The starting design was a 93-residue helical minibinder set against a glycosyl transferase family 28 C-terminal domain-containing protein from Pseudomonadota. Its structures and the effect of every mutation were predicted by computer, not measured.

Target: MIFLTLGTQLPFDRLVQALDDVAKDLNETIYGQIGHGTYKPANFEADALLTPTEFSKRFEEARVIVGHAGIGTILSGIQAQKPLVLMARQAKHGEHRNDHQLATVSQVRKIDGVYIVEGADDLRSVLKSTELNPMQNAASKSRENLVTSLRNEIWEGRYSV

Starting binder: HHLDDDDEELVERVLREAIIALHYVERYSRSPIIVLLEFVMYFSEKLEDLGFEDLFEEVIGEAEAAEDPAENLRRFFRRHFRRFRRFRRIFRQ

Predicted complex (target, then binder):
Amino acid sequence: MIFLTLGTQLPFDRLVQALDDVAKDLNETIYGQIGHGTYKPANFEADALLTPTEFSKRFEEARVIVGHAGIGTILSGIQAQKPLVLMARQAKHGEHRNDHQLATVSQVRKIDGVYIVEGADDLRSVLKSTELNPMQNAASKSRENLVTSLRNEIWEGRYSV
Amino acid sequence: HHLDDDDEELVERVLREAIIALHYVERYSRSPIIVLLEFVMYFSEKLEDLGFEDLFEEVIGEAEAAEDPAENLRRFFRRHFRRFRRFRRIFRQ
């Protein structure tokens, strides 16, 4: 099952429409949480909002998560160890006040389990793959080094008690 | 100072470290989003282990809601640090 989430109440019709186009060629079930946008998908079922229980259930049952490039969506993918297919909201499309999600994409595109898409063609290619890597929820060496460095500076530096 | 033997002192230390660490997120300018993700995962997990599991969903929400996620998270952890200190003083005497 493919789970589409927009993470927030903000519409993202460009992503919903791209997935709707791809859904015509897929034999896999798609379900969407799509907020209050104006585009209504024809080829998959969607609701505007989900309860936390329904959201968690759909997220855990999904083979792959399709969503916006928001930090909350990425964190949920790490915690649930899911492949993430992300499209960045862009200010030029009126999807966001700024282009912070483009900066997010540029930094996370190299993370194993993150797949960046810009339209229906690359979305189709990624979703037809049966070999998508999940995101990892294990502590990384980079994370351990960050925490150790900050604790050392806090404990022995200008922030020591 | 034997912080390892006092769960309440450990919680206060974790909240204080979270506040200070968020001041350093921007100093890792090469990949500030990656550093922010690692920070949220680490400190949310620590708070959850200490019995504050509802804070994980709030941390995600605070990070998602902001134009400046690091600043919003700093305010969030400062708020909880003050509340925890007040609670500890009133109810743990």

The binder's second helix ran through the middle of the interface, with Ile33, Leu37, Val40 and Met41 covering a hydrophobic patch around target Ile71 and Leu75. The third helix lay over target Gly72, while the first reached target Ile154, Trp155 and Tyr159. Each mutant was made from the best design so far, the incumbent.

## Mutant 1: P69Y

P69Y: a worse binder, by prediction. Pro69, in the binder's fourth helix, had rested against target Ile71. With tyrosine there, the binder could not be placed reliably. The larger ring may not have fitted, or the helix may have needed proline's rigidity. Pro69 stayed.

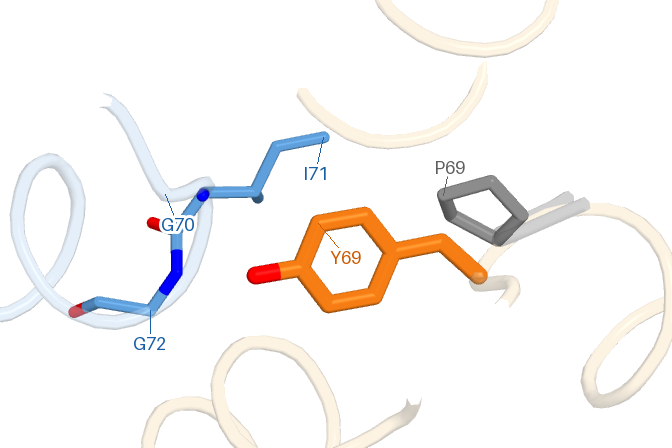
P69Y overlaid on the earlier pose, with the old side chain gray, the new one orange, and target Gly70, Ile71 and Gly72 blue. The close-ups each come from a single predicted structure, whose polar contacts are dashed; only those that persist from model to model count as bonds in the text.

## Mutant 2: R27S and E64L

Once R27S and E64L were introduced, the predicted interaction weakened. Binder Arg27 had made no consistent contact, but Glu64, in the third helix, had hydrogen-bonded to target His68 and the backbone of Gly72. Leucine's side chain cannot make those bonds, which made it the likelier cause, although the mutant's position was too uncertain to check. Neither mutation was kept.

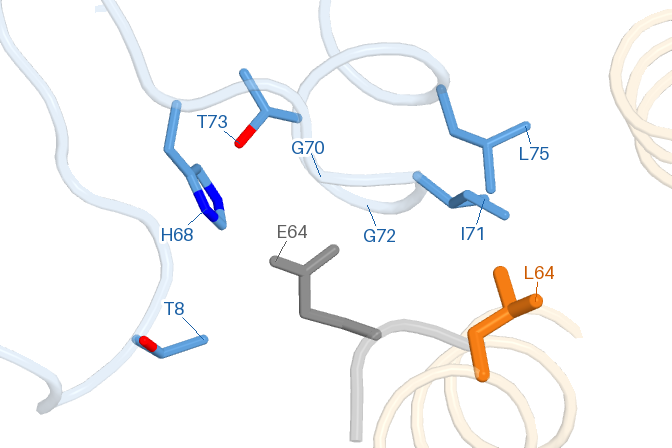
E64L overlaid on the earlier pose, near target His68, Gly72 and Thr73.

## Mutant 3: E64I

Applied to this binder, E64I was predicted to be detrimental to binding. Isoleucine put a branched hydrocarbon where the carboxylate had met target His68 and Gly72, and no dependable complex emerged. Those polar groups were probably left without a partner, and the incumbent stood.

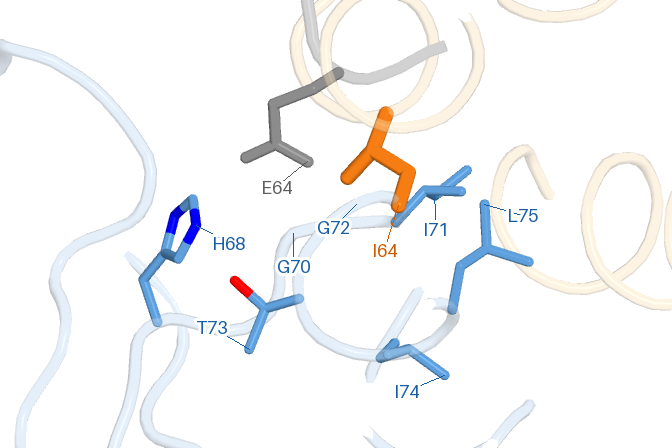
E64I superimposed on the earlier pose, beside target His68, Gly72 and Thr73.

## Mutant 4: E64L

The affinity predicted for E64L alone trailed the incumbent's. The binder's placement was again uncertain, so leucine did harm without R27S. Both hydrophobic replacements had now lost, suggesting that this site favored the hydrogen bonds of binder Glu64, which was retained.

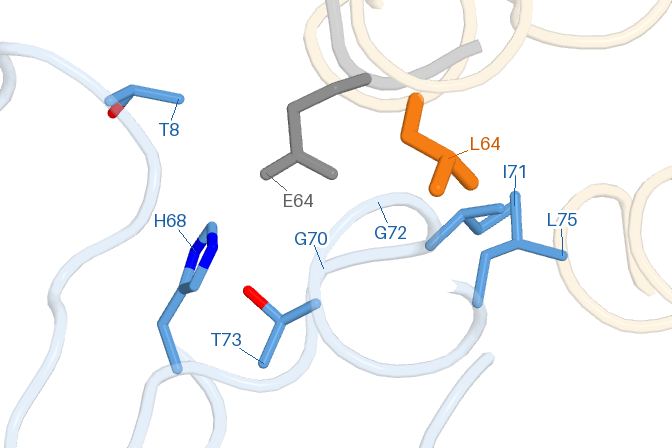
E64L on the earlier pose, with target Thr8, His68 and Gly72.

## Mutant 5: I60V

Here's what I60V did to this binder: it raised predicted affinity sharply. Ile60, in the third helix, had touched target Gly72 and Leu75. Valine, one carbon smaller, touched only Gly72. Meanwhile, binder Phe56 picked up target Leu75, and binder Phe39 gained target Leu146 and Val147.

Glycine has no side chain, so a neighboring helix can approach it closely. Trimming the residue opposite may have let the binder settle more snugly. This mutant became the incumbent.

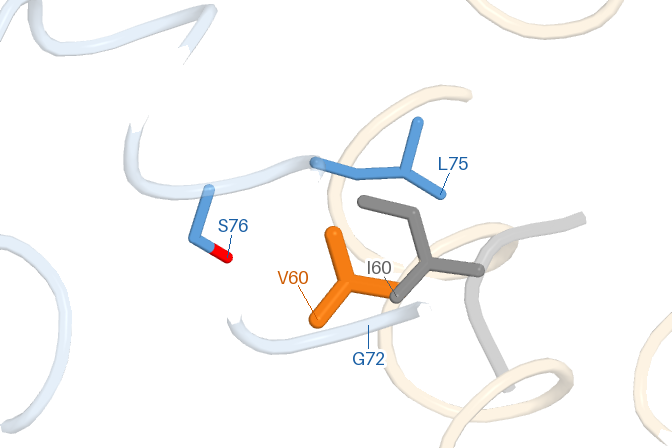
I60V beside target Gly72, Leu75 and Ser76.

## Mutant 6: F39L

The computed verdict on F39L was that it made little difference. In the second helix, leucine traded phenylalanine's contacts with target Leu146 and Val147 for Leu150. Elsewhere, binder Tyr42 gained target Glu144, while binder Val35 lost target Leu146. Such exchanges apparently balanced out, and the incumbent kept Phe39.

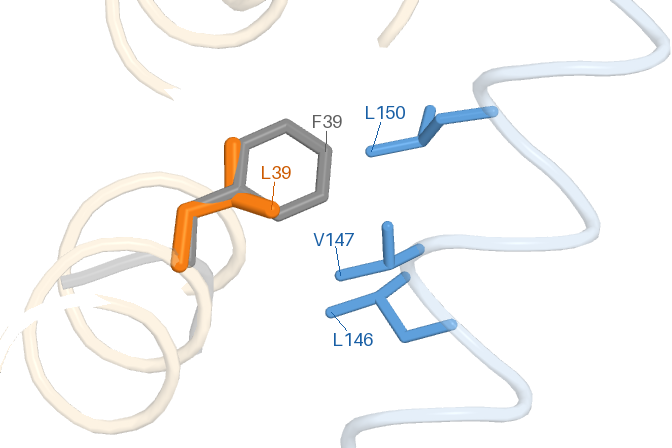
F39L with target Leu146, Val147 and Leu150.

## Mutant 7: A21M and F39L

A21M with F39L: a better binder, as modelled. Ala21, in the first helix, had only grazed target Leu150. Methionine's long, flexible side chain reached across target Val147, Leu150, Arg151, Ile154 and Trp155, and binder Leu39 again met Leu150.

Since F39L alone had been neutral, the gain most likely came from methionine covering a largely hydrophobic surface beyond alanine's reach. Both mutations joined I60V in the new incumbent.

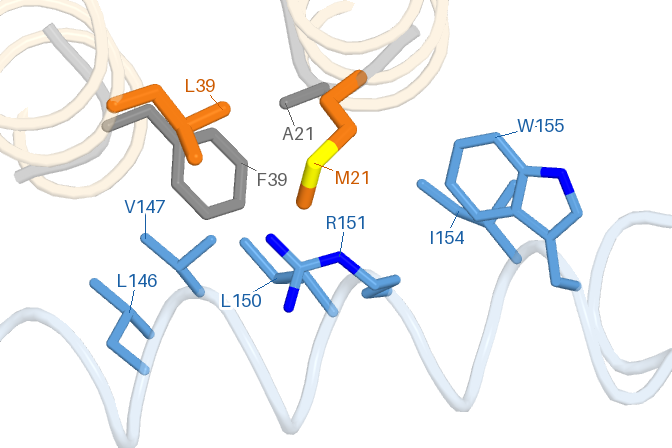
A21M and F39L among target Val147, Leu150, Arg151, Ile154 and Trp155.

## Mutant 8: M21L and Y42D

With M21L and Y42D in place, modelled binding weakened. Leucine, shorter and branched, kept only target Leu150 from methionine's broad footprint. In the second helix, Tyr42 had lain against target Arg143, Glu144 and Val147, whereas aspartate retained just Arg143. Both positions lost packing, so either could have been responsible. The pair was dropped.

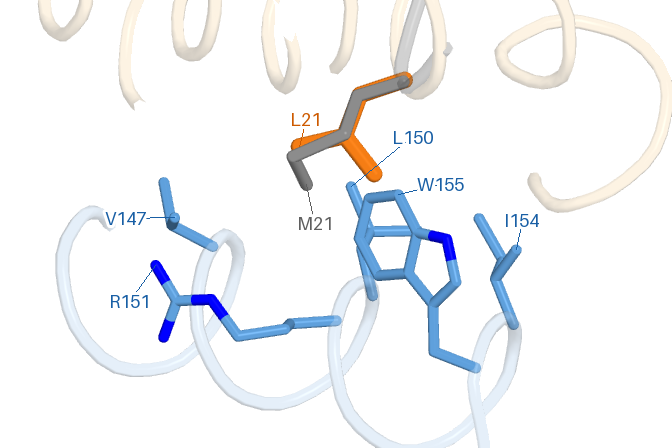
M21L facing target Val147, Leu150, Ile154 and Trp155.

## Mutant 9: Y24L

Y24L was predicted to be neutral for binding. Tyr24, in the first helix, had contacted target Ile154 and Tyr159, and leucine held on to Ile154 alone. Binder Ile20 and Met21 also lost target Trp155, while binder Asp68 gained target His100. The aromatic ring seemed dispensable, but the incumbent remained as it was.

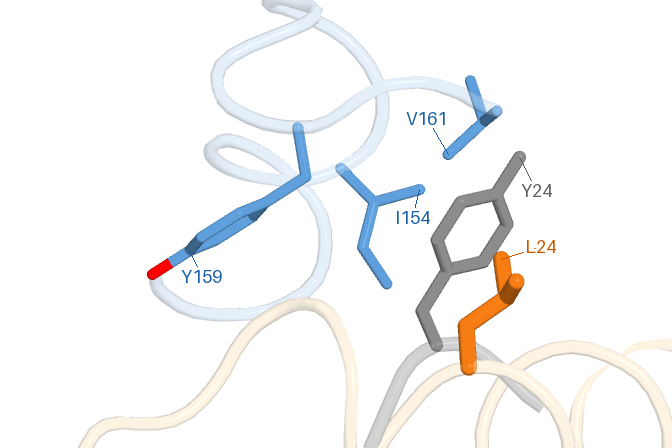
Y24L near target Ile154, Tyr159 and Val161.

## Mutant 10: I33S and E67K

The affinity computed for I33S with E67K fell far below the incumbent's. Early in the second helix, Ile33 had nestled against target Ile71, Thr104 and Gln107, its backbone hydrogen-bonding to Gln107. Binder Glu67, in a loop, had touched target Arg97.

This mutant had no trustworthy bound arrangement and was set aside. Serine could have left a hydrophobic gap, and lysine could have repelled the arginine, but neither was tested alone.

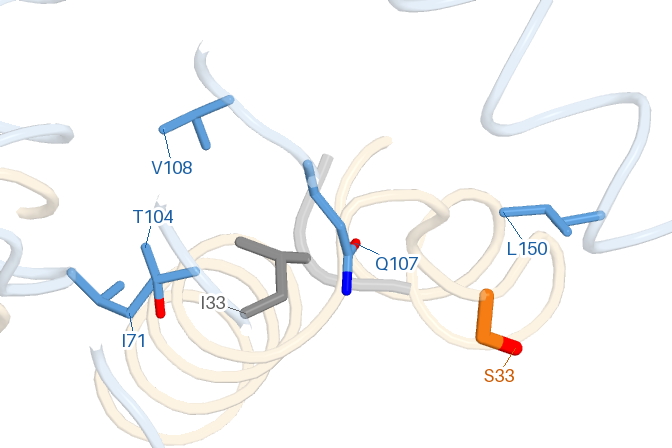
I33S overlaid on the earlier pose, near target Ile71, Thr104 and Gln107.

## Mutant 11: F56Q and E67W

Here's what F56Q and E67W did together: they lowered expected affinity. Phe56, in the third helix, had covered target Leu75, Ser76 and Gln79, but glutamine scarcely brushed Gln79. Tryptophan in the binder's loop kept target Arg97 and added His96, while binder Glu64 lost its hydrogen bond to the backbone of target Gly72. The added loop contact may have been too little to offset these losses. Neither mutation was carried forward.

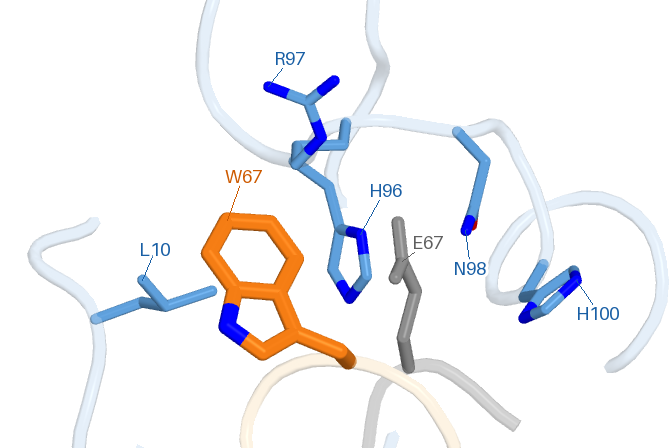
E67W beside target His96, Arg97 and His100.

## Mutant 12: E38P and Y42R

For E38P with Y42R, the predicted verdict was strongly detrimental. Binder Glu38 had formed a salt bridge with target Arg143 and leaned on Leu146, one helical turn from binder Tyr42. The mutant could not be positioned with confidence. Proline removes the charge and tends to disrupt helices, while arginine could repel target Arg143, so both were plausible causes. The incumbent held.

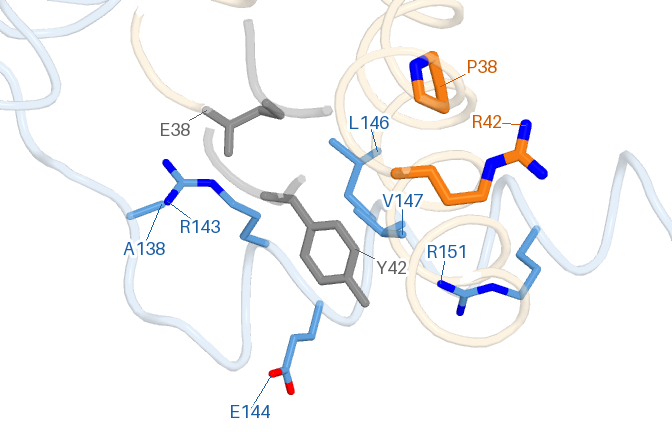
E38P and Y42R on the earlier pose, with target Arg143, Glu144, Leu146 and Val147.

## Mutant 13: P32H

P32H: a far worse binder, in the prediction. Pro32 had sat against target Gln107 at the start of the second helix, and histidine gave no reliable complex. That modest contact hardly explained so large a drop. Proline often suits a helix's first turn and may have helped position binder Ile33. It was retained.

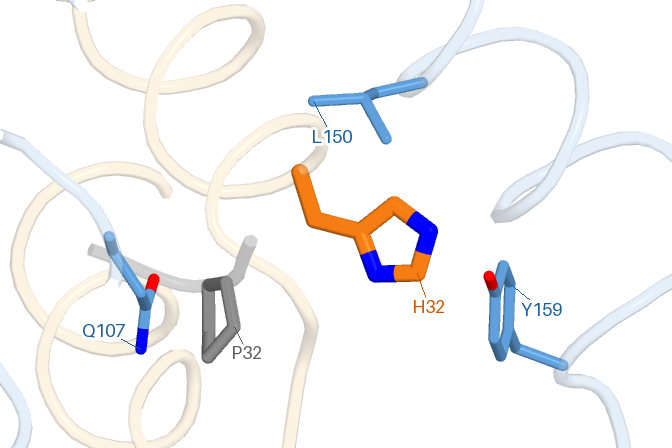
P32H superimposed on the earlier pose, with target Gln107, Leu150 and Tyr159.

## Mutant 14: M41E

Once M41E was introduced, the computed interaction weakened. Met41, in the second helix, had spanned target Leu75, Ile78, Gln79 and Arg143. Glutamate kept Leu75 and Arg143 but formed no salt bridge, and binder Leu37 also lost target Ile78. A charge probably suited this greasy patch poorly, despite new contacts between the binder's first helix and target Val161. Met41 stayed.

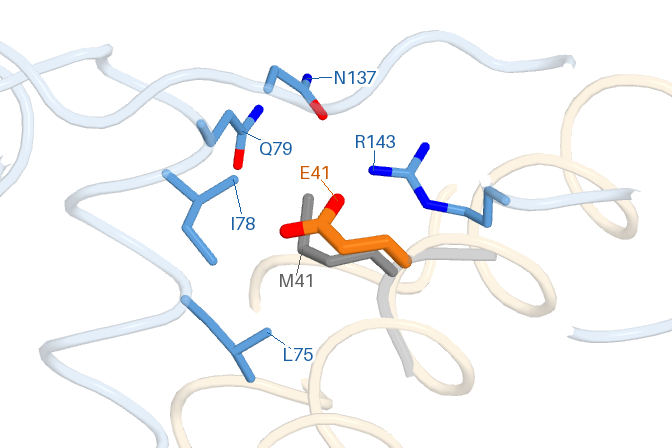
M41E among target Leu75, Ile78, Gln79 and Arg143.

## Mutant 15: E17Q and R30L

Applied together, E17Q and R30L were predicted to be highly detrimental. Glu17, in the first helix, had made a salt bridge with target Arg151, while binder Arg30 sat in a loop without a regular target partner. The mutant's placement was unresolved. Losing the charge pair was a plausible cause, though an effect on the loop could not be excluded. Both mutations were rejected.

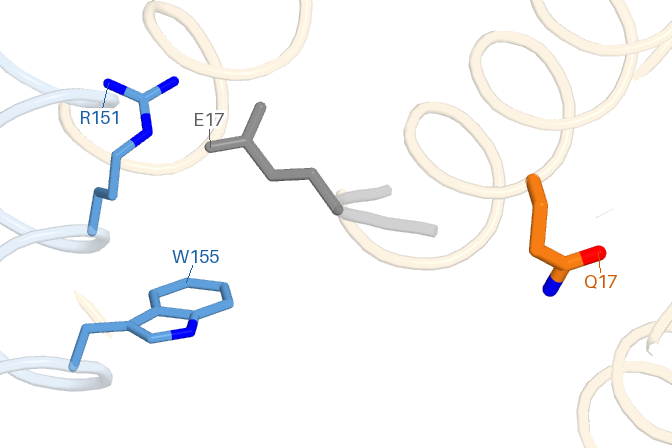
E17Q overlaid on the earlier pose, near target Arg151 and Trp155.

## What the predictions favored

The best design was mutant 7, carrying A21M, F39L and I60V, and it was predicted to bind far better than the start.

Final binder: HHLDDDDEELVERVLREAIIMLHYVERYSRSPIIVLLELVMYFSEKLEDLGFEDLFEEVVGEAEAAEDPAENLRRFFRRHFRRFRRFRRIFRQ

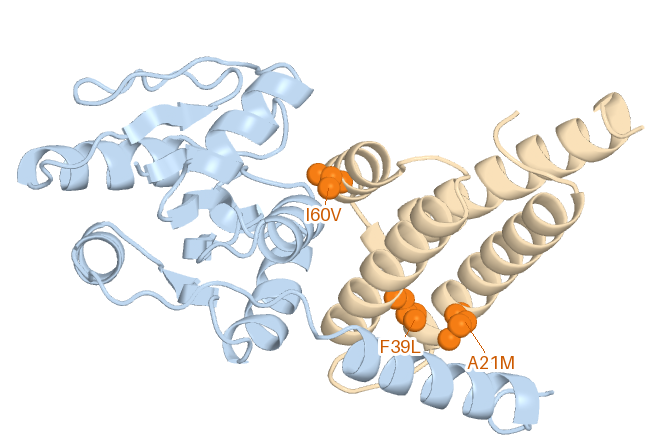
The final complex, with the target pale blue, the binder pale orange and the side chains changed by A21M, F39L and I60V as orange spheres.

The predictions favored hydrophobic cover on two target surfaces. Binder Ile33, Leu37, Met41 and Phe56 covered the region around target Ile71 and Leu75, and a long methionine at binder position 21 lay along the target helix bearing Leu150. Opposite target Gly72, the smaller valine was preferred at binder position 60. Positions 24 and 39 accepted either their original aromatic residue or leucine.

Among the binder's polar residues, Glu64 had the clearest support, ending with hydrogen bonds to target His68, Gly72 and Thr73. Binder Glu17 and Glu38 paired with target Arg151 and Arg143, respectively, though they, like Ile33, Tyr42 and Phe56, were changed only in double mutants.

The predictions argued against a hydrophobic side chain at binder position 64, a negative charge at 41, and bulky rings in place of Pro32 or Pro69.